# An antibody Fv against a molybdopterin synthase sulfur carrier

The target was the sulfur carrier subunit of molybdopterin synthase from a Pseudomonadota bacterium.

Target sequence: MMGKVNVRFFANLKDLAGTDSLDFEIKDNMTVKEFVSKLLNELPALKAMMEQRRVFISINQEMAQNDDIIKDGDEIGLLPPFSGG

Starting Fv: VH: EVQLVESGGGVVQPGRSLRLSCAASGFTFDDPWMHWVRQAPGKGLEWVAVILTDGDETYYADSVKGRFTISRDNSKSTLYLQMNNLRAEDTAVYYCARDKDYEDSYFYSSASPFAYWGQGTLVTVSS VL: QSVLTQPPSVSAAPGQKVTISCSGSSSNIGRFGVSWYQQLPGTAPKLLIYDRNKRASGIPDRFSGSKSGTSATLGITGLQTGDEADYYCGTLDYGSSAWVFGGGTKLTVL

This is the structural model for those sequences.
């Protein structure tokens, strides 16, 4: 069974993603680590930046860990480590 | 074994400067974010500054912004804190602290806990 | 005033359990994992708990952490006299781009 999440990009990450947000298909029991890998394969400019500077990932506005499971309807945020001031 | 050893503390008059050093060993110094955290005598912990992995990006507590500069020399595995225009309220033990680093992913999986601490160096600002 | 609020002190007898609370806001505890630190008299702080509930290496399972909303809790069971220390919670505050700590809680084992 497939689900869907809404991915939101904050600050300068919007420009690298080419959008403020997008819907992304997920499978059951997809971890955050798996999700990020699949997302970045579709977003090469963002992938290149994240190889140089890691970001924070949130699930429904809380910081995610590698093994957290993404669920249908989740809001996934990509945030720079600081708000810029 | 991870070791962090601070030095450079002492007694100085208000308005003067000091430079603290933190010698690091037992890990790849280039990878983690490095921090300074201070503790006034009998008081709690106060975060002071952070420097990111390549030294291009730094952030400061409001209480020290404009007066303190954090830097790192990765070739010497050394963290620095340049403290200018010192005030009495800067009196504290200054700790060097290593972030819990995560080098194999595109994102941080924790909110930067201070996993390793030095023993601290005392700075006393007194007229 | 600390950004994160902790009780100034707690006490219990050896073998009992205690909890230490840490209250914050949506810009810090509500968004990020919480870390707990033990500071024995005259020593540097030591990481106990990170990411709200994960124990640091070498920390026994009688230390536990949890987080709900904008609050976090450190639990210590089977109290020993060697647990007398100051305990601090800490996290990142995204709004100010700063790490913040609670004011500390002194644990006395009677």
């Amino acid at each position: 069974m497939m689900g869907k999440v809404n991915v939101r990009f904050f600050a300068n990450l919007k420009d690298l993603a080419g959008t403020d947000s997008l819907d992304f298909e997920i499978k059951d029991n997809m971890t955050v680590k798996e999700f990020v890998s699949k997302l970045l394969n579709e977003l090469p400019a963002l992938k290149a930046m994240m190889e140089q500077r890691r970001v924070f990932i949130s699930i429904n506005q809380e910081m995610a860990q590698n093994d957290d499971i993404i669920k249908d309807g989740d809001e996934i945020g990509l945030l720079p480590p600081f708000s810029g001031g | 074994e991870v070791q962090l050893v601070e030095s450079g503390g002492g007694v100085v008059q208000p308005g003067r400067s000091l430079r603290l050093s933190c010698a690091a060993s037992g890990f790849t110094f280039d990878d983690p974010w490095m921090h300074w955290v201070r503790q006034a005598p009998g008081k709690g912990l106060e975060w002071v500054a952070v420097i990111l992995t390549d030294g291009d990006e730094t952030y400061y507590a409001d209480s020290v912004k404009g007066r303190f500069t954090i830097s790192r020399d990765n070739s010497k595995s050394t963290l620095y804190l340049q403290m200018n225009n010192l005030r009495a309220e800067d009196t504290a033990v200054y700790y060097c602290a290593r972030d819990k680093d995560y080098e194999d992913s595109y994102f941080y999986s924790s909110a930067s806990p201070f996993a390793y601490w030095g023993q601290g160096t005392l700075v006393t600002v007194s007229s | 005033q600390s950004v994160l609020t902790q009780p100034p002190s707690v006490s219990a007898a050896p073998g009992q359990k205690v909890t230490i609370s840490c209250s914050g806001s949506s810009s810090n505890i509500g968004r990020f994992g919480v870390s707990w630190y033990q500071q024995l008299p005259g020593t540097a702080p030591k990481l106990l708990i990170y990411d709200r509930n994960k124990r640091a290496s070498g920390i026994p399972d009688r230390f536990s952490g949890s987080k709900s909303g904008t609050s976090a809790t450190l639990g210590i069971t089977g109290l020993q006299t060697g647990d007398e220390a100051d305990y601090y919670c800490g996290t990142l505050d995204y709004g100010s781009s700063a790490w913040v700590f609670g004011g500390g809680t002194k644990l006395t084992v009677l």

The site combined a helical face (Val32 to Glu51), strand residues (Phe56 to Ser58, Leu79), adjoining loops and the tail around Phe82. The Fv's CDR-H3 lay against the helices and paired backbones with Val55, while the light chain covered Phe56 and Met63. Both chains met the tail.

Antibody residues carry H: or L: and are numbered sequentially along each chain; unprefixed residues are the target's. Each trial was compared with the incumbent, the best design so far. All structures and binding effects were computed, not measured, and may be mistaken.

## 1. H:Phe107Leu

H:Phe107, in CDR-H3, rested against Val32, Val36, Val55, Ile57 and Asn66. Grafting leucine onto the incumbent loosened its predicted grip. No reliable pose emerged, though leucine may be too small for this largely nonpolar pocket.

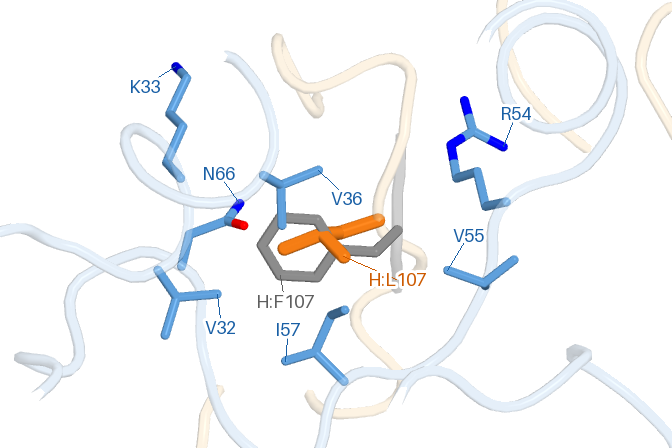
H:Phe107Leu near Val36, Val55 and Ile57, with the old side chain gray, the new one orange and target residues blue. Here and below, any dashes link polar atoms that lie close in one sampled model; a bond that most other predictions lack is treated as absent in the text.

## 2. H:Phe107Val

Branched valine replaced the same pocket-bound ring. Predicted binding went down. Valine reached only Val36 and Ile57, and H:Tyr108 lost Arg54, suggesting that hydrophobicity without bulk was insufficient.

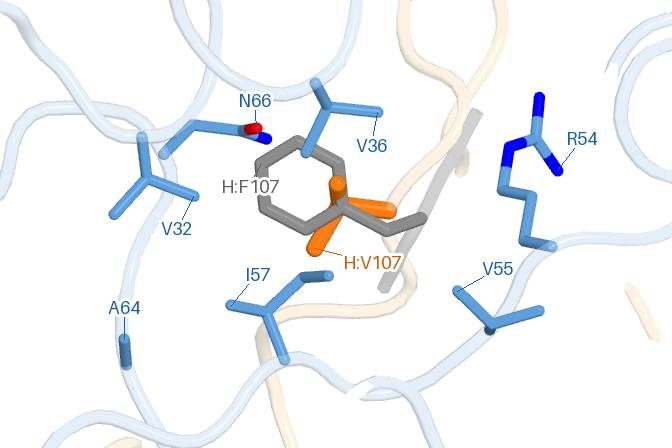
H:Phe107Val with Val32, Val36 and Ile57.

## 3. H:Ser105Pro

H:Ser105, in CDR-H3, made a backbone hydrogen bond to Arg54. When proline was introduced, modelled binding improved, and the swap was kept. Proline only grazed Met50 and Arg54, but H:Asp104 gained a salt bridge to Lys33, which H:Phe107 now also touched. Proline may have stiffened the loop favorably, outweighing lost contacts that included H:Tyr106 with Val36.

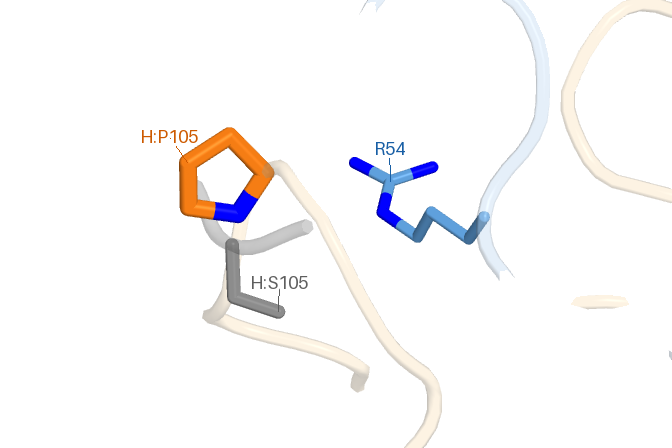
H:Ser105Pro beside Arg54.

## 4. L:Phe32Gly + L:Leu92Ile

L:Phe32 (CDR-L1) touched Phe56 and Met63; L:Leu92 (CDR-L3) touched Phe56 and Phe82. The pair was a predicted loss for binding. Glycine made no lasting contact and isoleucine kept only Phe82. Uncovering Phe56 probably hurt, though neither swap was tested alone.

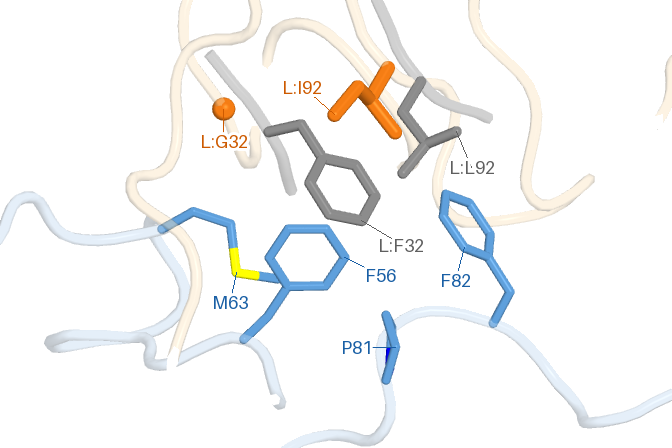
L:Phe32Gly + L:Leu92Ile around Phe56, Met63 and Phe82.

## 5. H:Ser110Leu + L:Tyr94His

H:Ser110 (CDR-H3) brushed Phe56 and Met63 through Gln65. L:Tyr94 (CDR-L3) hydrogen-bonded to Pro80's backbone and touched Phe82 and Ser83. Grafting both swaps greatly weakened the predicted grip. Without a dependable pose, crowding by leucine and loss of tyrosine's reach both remained possible causes.

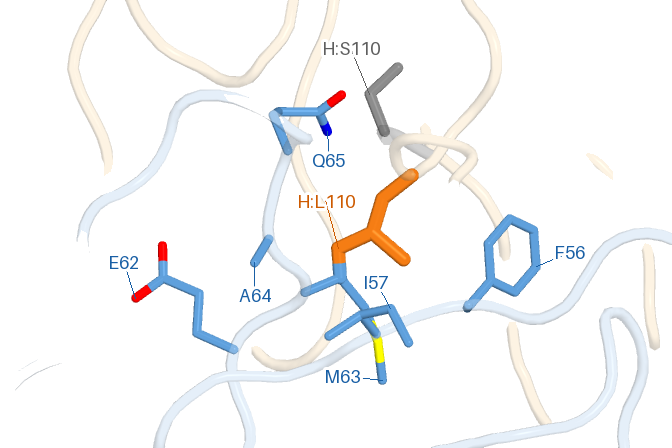
H:Ser110Leu near Phe56, Met63 and Gln65.

## 6. H:Tyr108Ser

H:Tyr108, in CDR-H3, lay against Arg54 and Phe56 and paired backbones with Val55. With serine, computed binding fell steeply, and the pose was uncertain. Serine can make the same backbone bond, so the tyrosine side chain itself probably mattered.

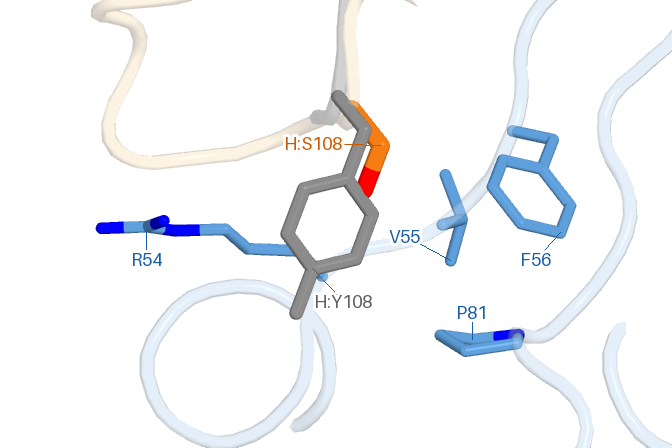
H:Tyr108Ser with Arg54, Val55 and Phe56.

## 7. H:Thr58Lys + L:Asp51Glu

H:Thr58 (CDR-H2) had no persistent target contact, while L:Asp51 (CDR-L2) hydrogen-bonded to Gln65. When both swaps were introduced, predicted binding improved, and both were carried forward. Glutamate lay against Gln65, as did neighboring L:Arg52, which gained a salt bridge to Asp68. Lysine stayed clear of the target. The longer acid may have repositioned L:Arg52, but its share was not isolated.

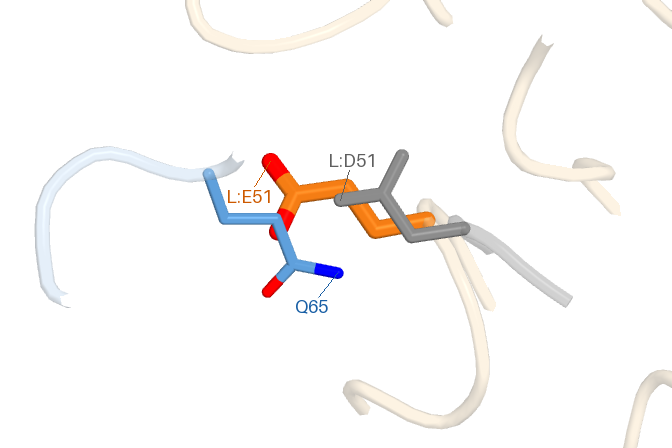
L:Asp51Glu beside Gln65.

## 8. H:Tyr106Pro + L:Arg31Val

H:Tyr106 (CDR-H3) touched Leu40, Lys47, Met50 and Glu51 and paired backbones with Val55. L:Arg31 (CDR-L1) paired backbones with Met63. Together the swaps were a large predicted loss. The pose shifted: proline skimmed Arg54 and Asn66, valine met Phe10 and Leu79, and H:Trp33 left the tail. Proline lacks both an aromatic ring and a backbone NH, making it a plausible but unproven cause.

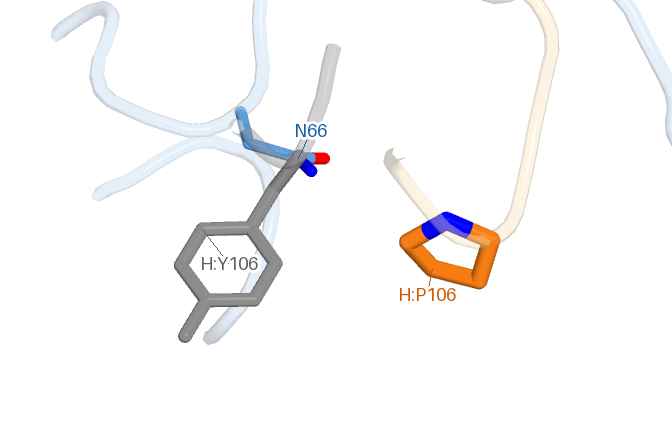
H:Tyr106Pro near Asn66, with the earlier binder superimposed on the variant's pose.

## 9. L:Arg31Phe

L:Arg31 had engaged the target through its backbone bond to Met63. Grafting phenylalanine here tightened the predicted grip, giving a new incumbent. The bond survived, and the ring settled against Ser58, Gln61, Met63 and Leu79, apparently covering a partly nonpolar patch that arginine had left unused.

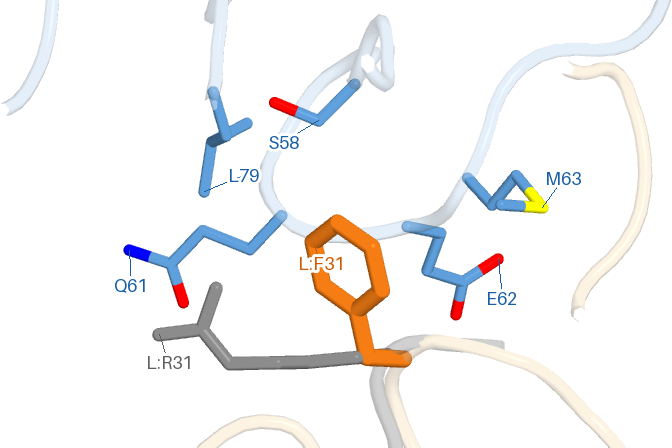
L:Arg31Phe with Ser58, Gln61, Met63 and Leu79.

## 10. H:Ser109Pro + L:Arg52Tyr

H:Ser109 (CDR-H3) lightly touched Met63 through Asn66. L:Arg52 (CDR-L2) hydrogen-bonded to Gln65 and formed a salt bridge with Asp68. Predicted binding dropped sharply, with no trustworthy pose. Tyrosine removed the positive charge and proline could have distorted the loop; either might have been responsible.

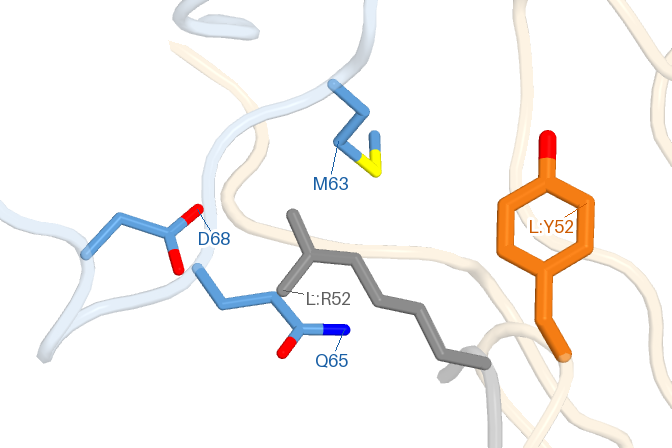
L:Arg52Tyr near Gln65 and Asp68, with the variant superimposed on the earlier design's pose.

## 11. H:Ser109Thr + L:Val34Ala

H:Ser109 skirted that same target loop, and L:Val34 (CDR-L1) had no regular contact. When these swaps were introduced, modelled binding held roughly steady, and the incumbent stayed. Threonine kept serine's light contacts and alanine made none, although H:Phe107 lost Lys33. Modest changes seemed tolerable here.

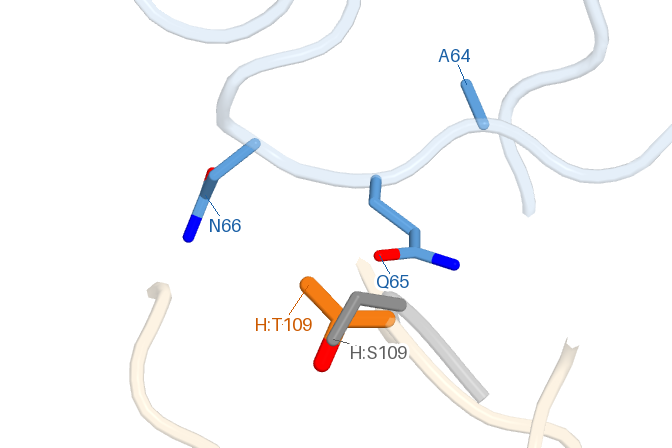
H:Ser109Thr with Ala64, Gln65 and Asn66.

## 12. H:Leu52Tyr + H:Ala111Pro

H:Leu52 (CDR-H2) touched Phe82, and H:Ala111 (CDR-H3) grazed Met63. The pair was a predicted gain and joined the incumbent. Tyrosine spanned Arg53, Pro81 and Phe82, while proline sat more fully against Met63. Nearby, H:Val50 gained Phe82 and H:Tyr102 gained Arg54. Both swaps plausibly filled space, so neither earned sole credit.

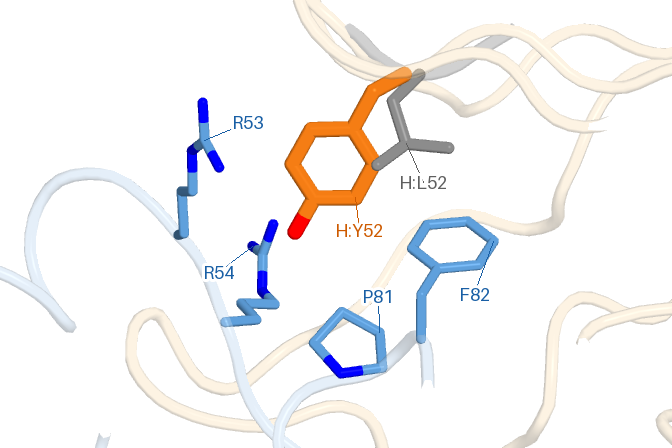
H:Leu52Tyr with Arg53, Pro81 and Phe82.

## 13. H:Tyr108Trp

H:Tyr108 now touched Pro81 as well as Arg54 and Phe56. Grafting tryptophan loosened the predicted grip considerably. It retained Arg54, Phe56 and the Val55 backbone bond but lost Pro81, and L:Ser97 lost its hydrogen bonds to Ser83. Since serine had also fared badly, this position seemed to require a close fit to tyrosine's shape.

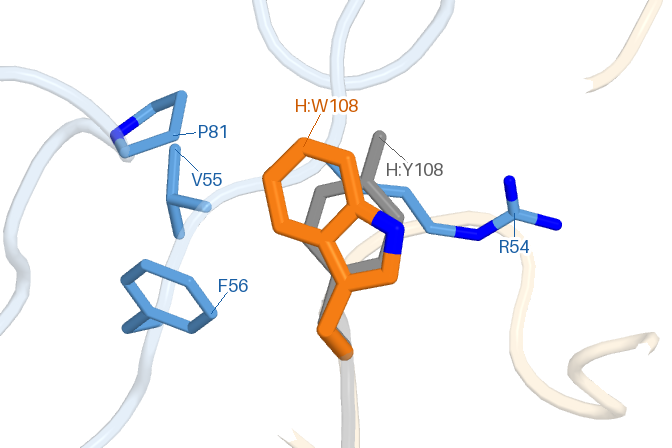
H:Tyr108Trp with Arg54, Phe56 and Pro81.

## 14. H:Tyr59Lys + L:Phe31Ser

H:Tyr59 (CDR-H2) touched Phe82, and L:Phe31 covered the patch around Met63 and Leu79. Computed binding went far down. Lysine still reached Phe82, but serine kept only the backbone bond, and L:Arg52 lost Asp68. This fit the value of L:Phe31 in trial 9, though lysine may have contributed.

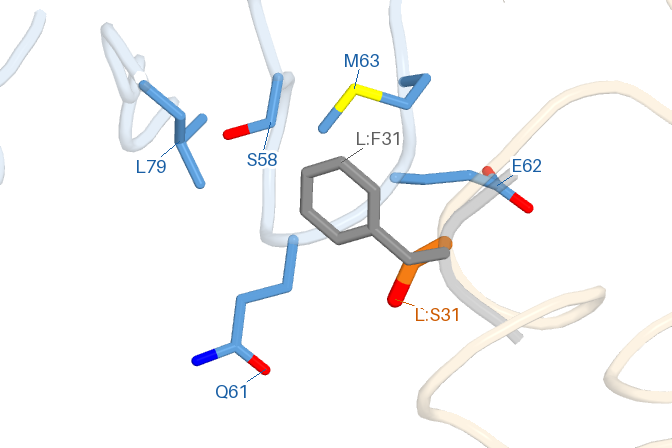
L:Phe31Ser with Ser58, Gln61, Met63 and Leu79.

## 15. H:Tyr106Lys

H:Tyr106 lay across Leu40, Lys47, Met50 and Glu51. When lysine was introduced, predicted binding declined steeply. It merely brushed Met50, Glu51 and Arg53, without the Val55 backbone bond, and H:Phe107 lost Val32. A flexible cation was probably a poor substitute for a broad ring, even with Glu51 nearby.

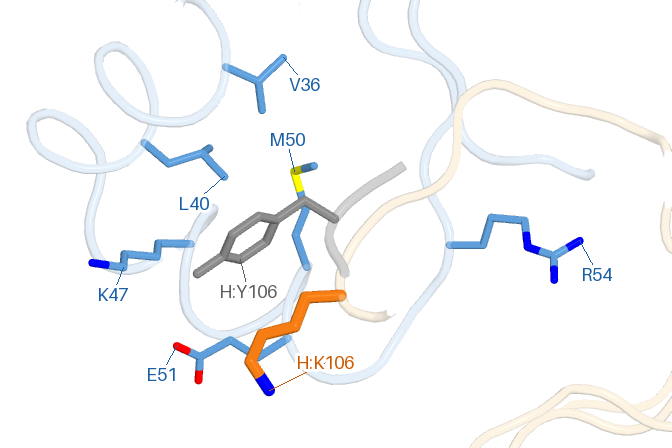
H:Tyr106Lys with Leu40, Lys47, Met50 and Glu51.

## 16. H:Phe107His

H:Phe107 occupied its pocket between Val32, Val36, Val55 and Ile57, also touching Lys33 and Asn66. Histidine was a large predicted loss. It left the pocket for Arg54, and the loop's contacts rearranged. Alongside leucine and valine, this suggested a need for a side chain both large and nonpolar.

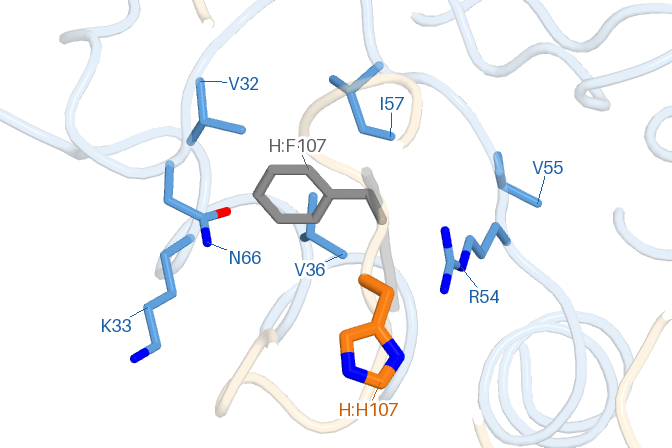
H:Phe107His with Val36, Arg54, Val55 and Ile57.

## 17. L:Gly30Phe + L:Phe32Leu

In CDR-L1, L:Gly30 skimmed Gln61 and Glu62, while L:Phe32 touched Phe56 and Met63. Grafting the pair greatly loosened the predicted grip. The added ring gained no real packing, leucine missed Phe56, and L:Phe31 lost Leu79. Losing Phe56 echoed trial 4, although replacing glycine could also have strained the loop.

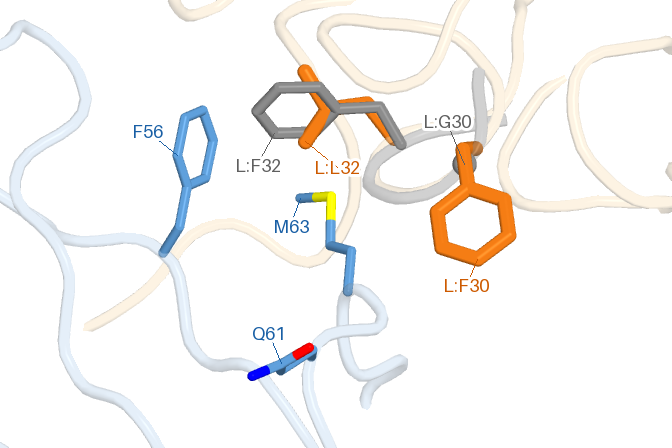
L:Gly30Phe + L:Phe32Leu near Phe56, Gln61 and Met63.

## The final design and what the target wants

The best design, from trial 12, carried H:Leu52Tyr + H:Thr58Lys + H:Ser105Pro + H:Ala111Pro + L:Arg31Phe + L:Asp51Glu. It was predicted to bind far better than the start, with a confidently modelled interface.

Final Fv: VH: EVQLVESGGGVVQPGRSLRLSCAASGFTFDDPWMHWVRQAPGKGLEWVAVIYTDGDEKYYADSVKGRFTISRDNSKSTLYLQMNNLRAEDTAVYYCARDKDYEDPYFYSSPSPFAYWGQGTLVTVSS VL: QSVLTQPPSVSAAPGQKVTISCSGSSSNIGFFGVSWYQQLPGTAPKLLIYERNKRASGIPDRFSGSKSGTSATLGITGLQTGDEADYYCGTLDYGSSAWVFGGGTKLTVL

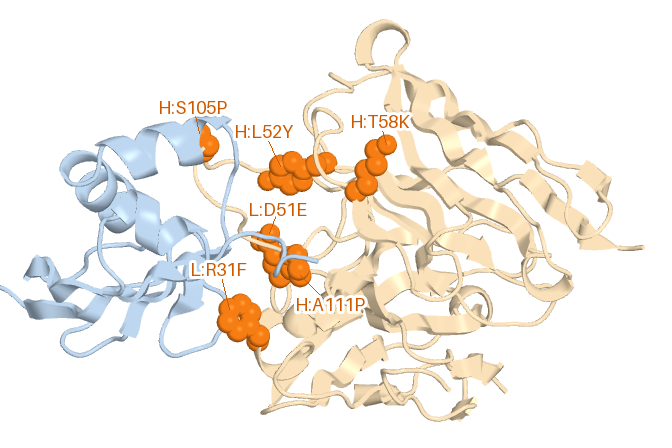
The final complex, with the target pale blue, the binder pale orange and side chains changed from the start as orange spheres.

The predictions favored an aromatic core in CDR-H3: H:Tyr106 against the helical face, H:Phe107 in the nonpolar pocket and H:Tyr108 over Arg54 and Phe56, with both tyrosines pairing backbones with Val55. Every replacement tried in this core was disfavored, whether smaller, charged or bulkier.

Around it, single swaps supported H:Pro105 and L:Phe31, the latter covering Met63 and Leu79. Paired swaps gave weaker support for rings at H:Tyr52 and L:Tyr94 by the tail and L:Phe32 over Phe56, for H:Pro111 against Met63, and for L:Glu51 and L:Arg52 facing Gln65 and Asp68. Proline was no general remedy, as variants carrying it at H:106 or H:109 fared badly. Overall, the predictions favored filling spare surface at the edges while avoiding changes that stripped these rings or broke the backbone pairing.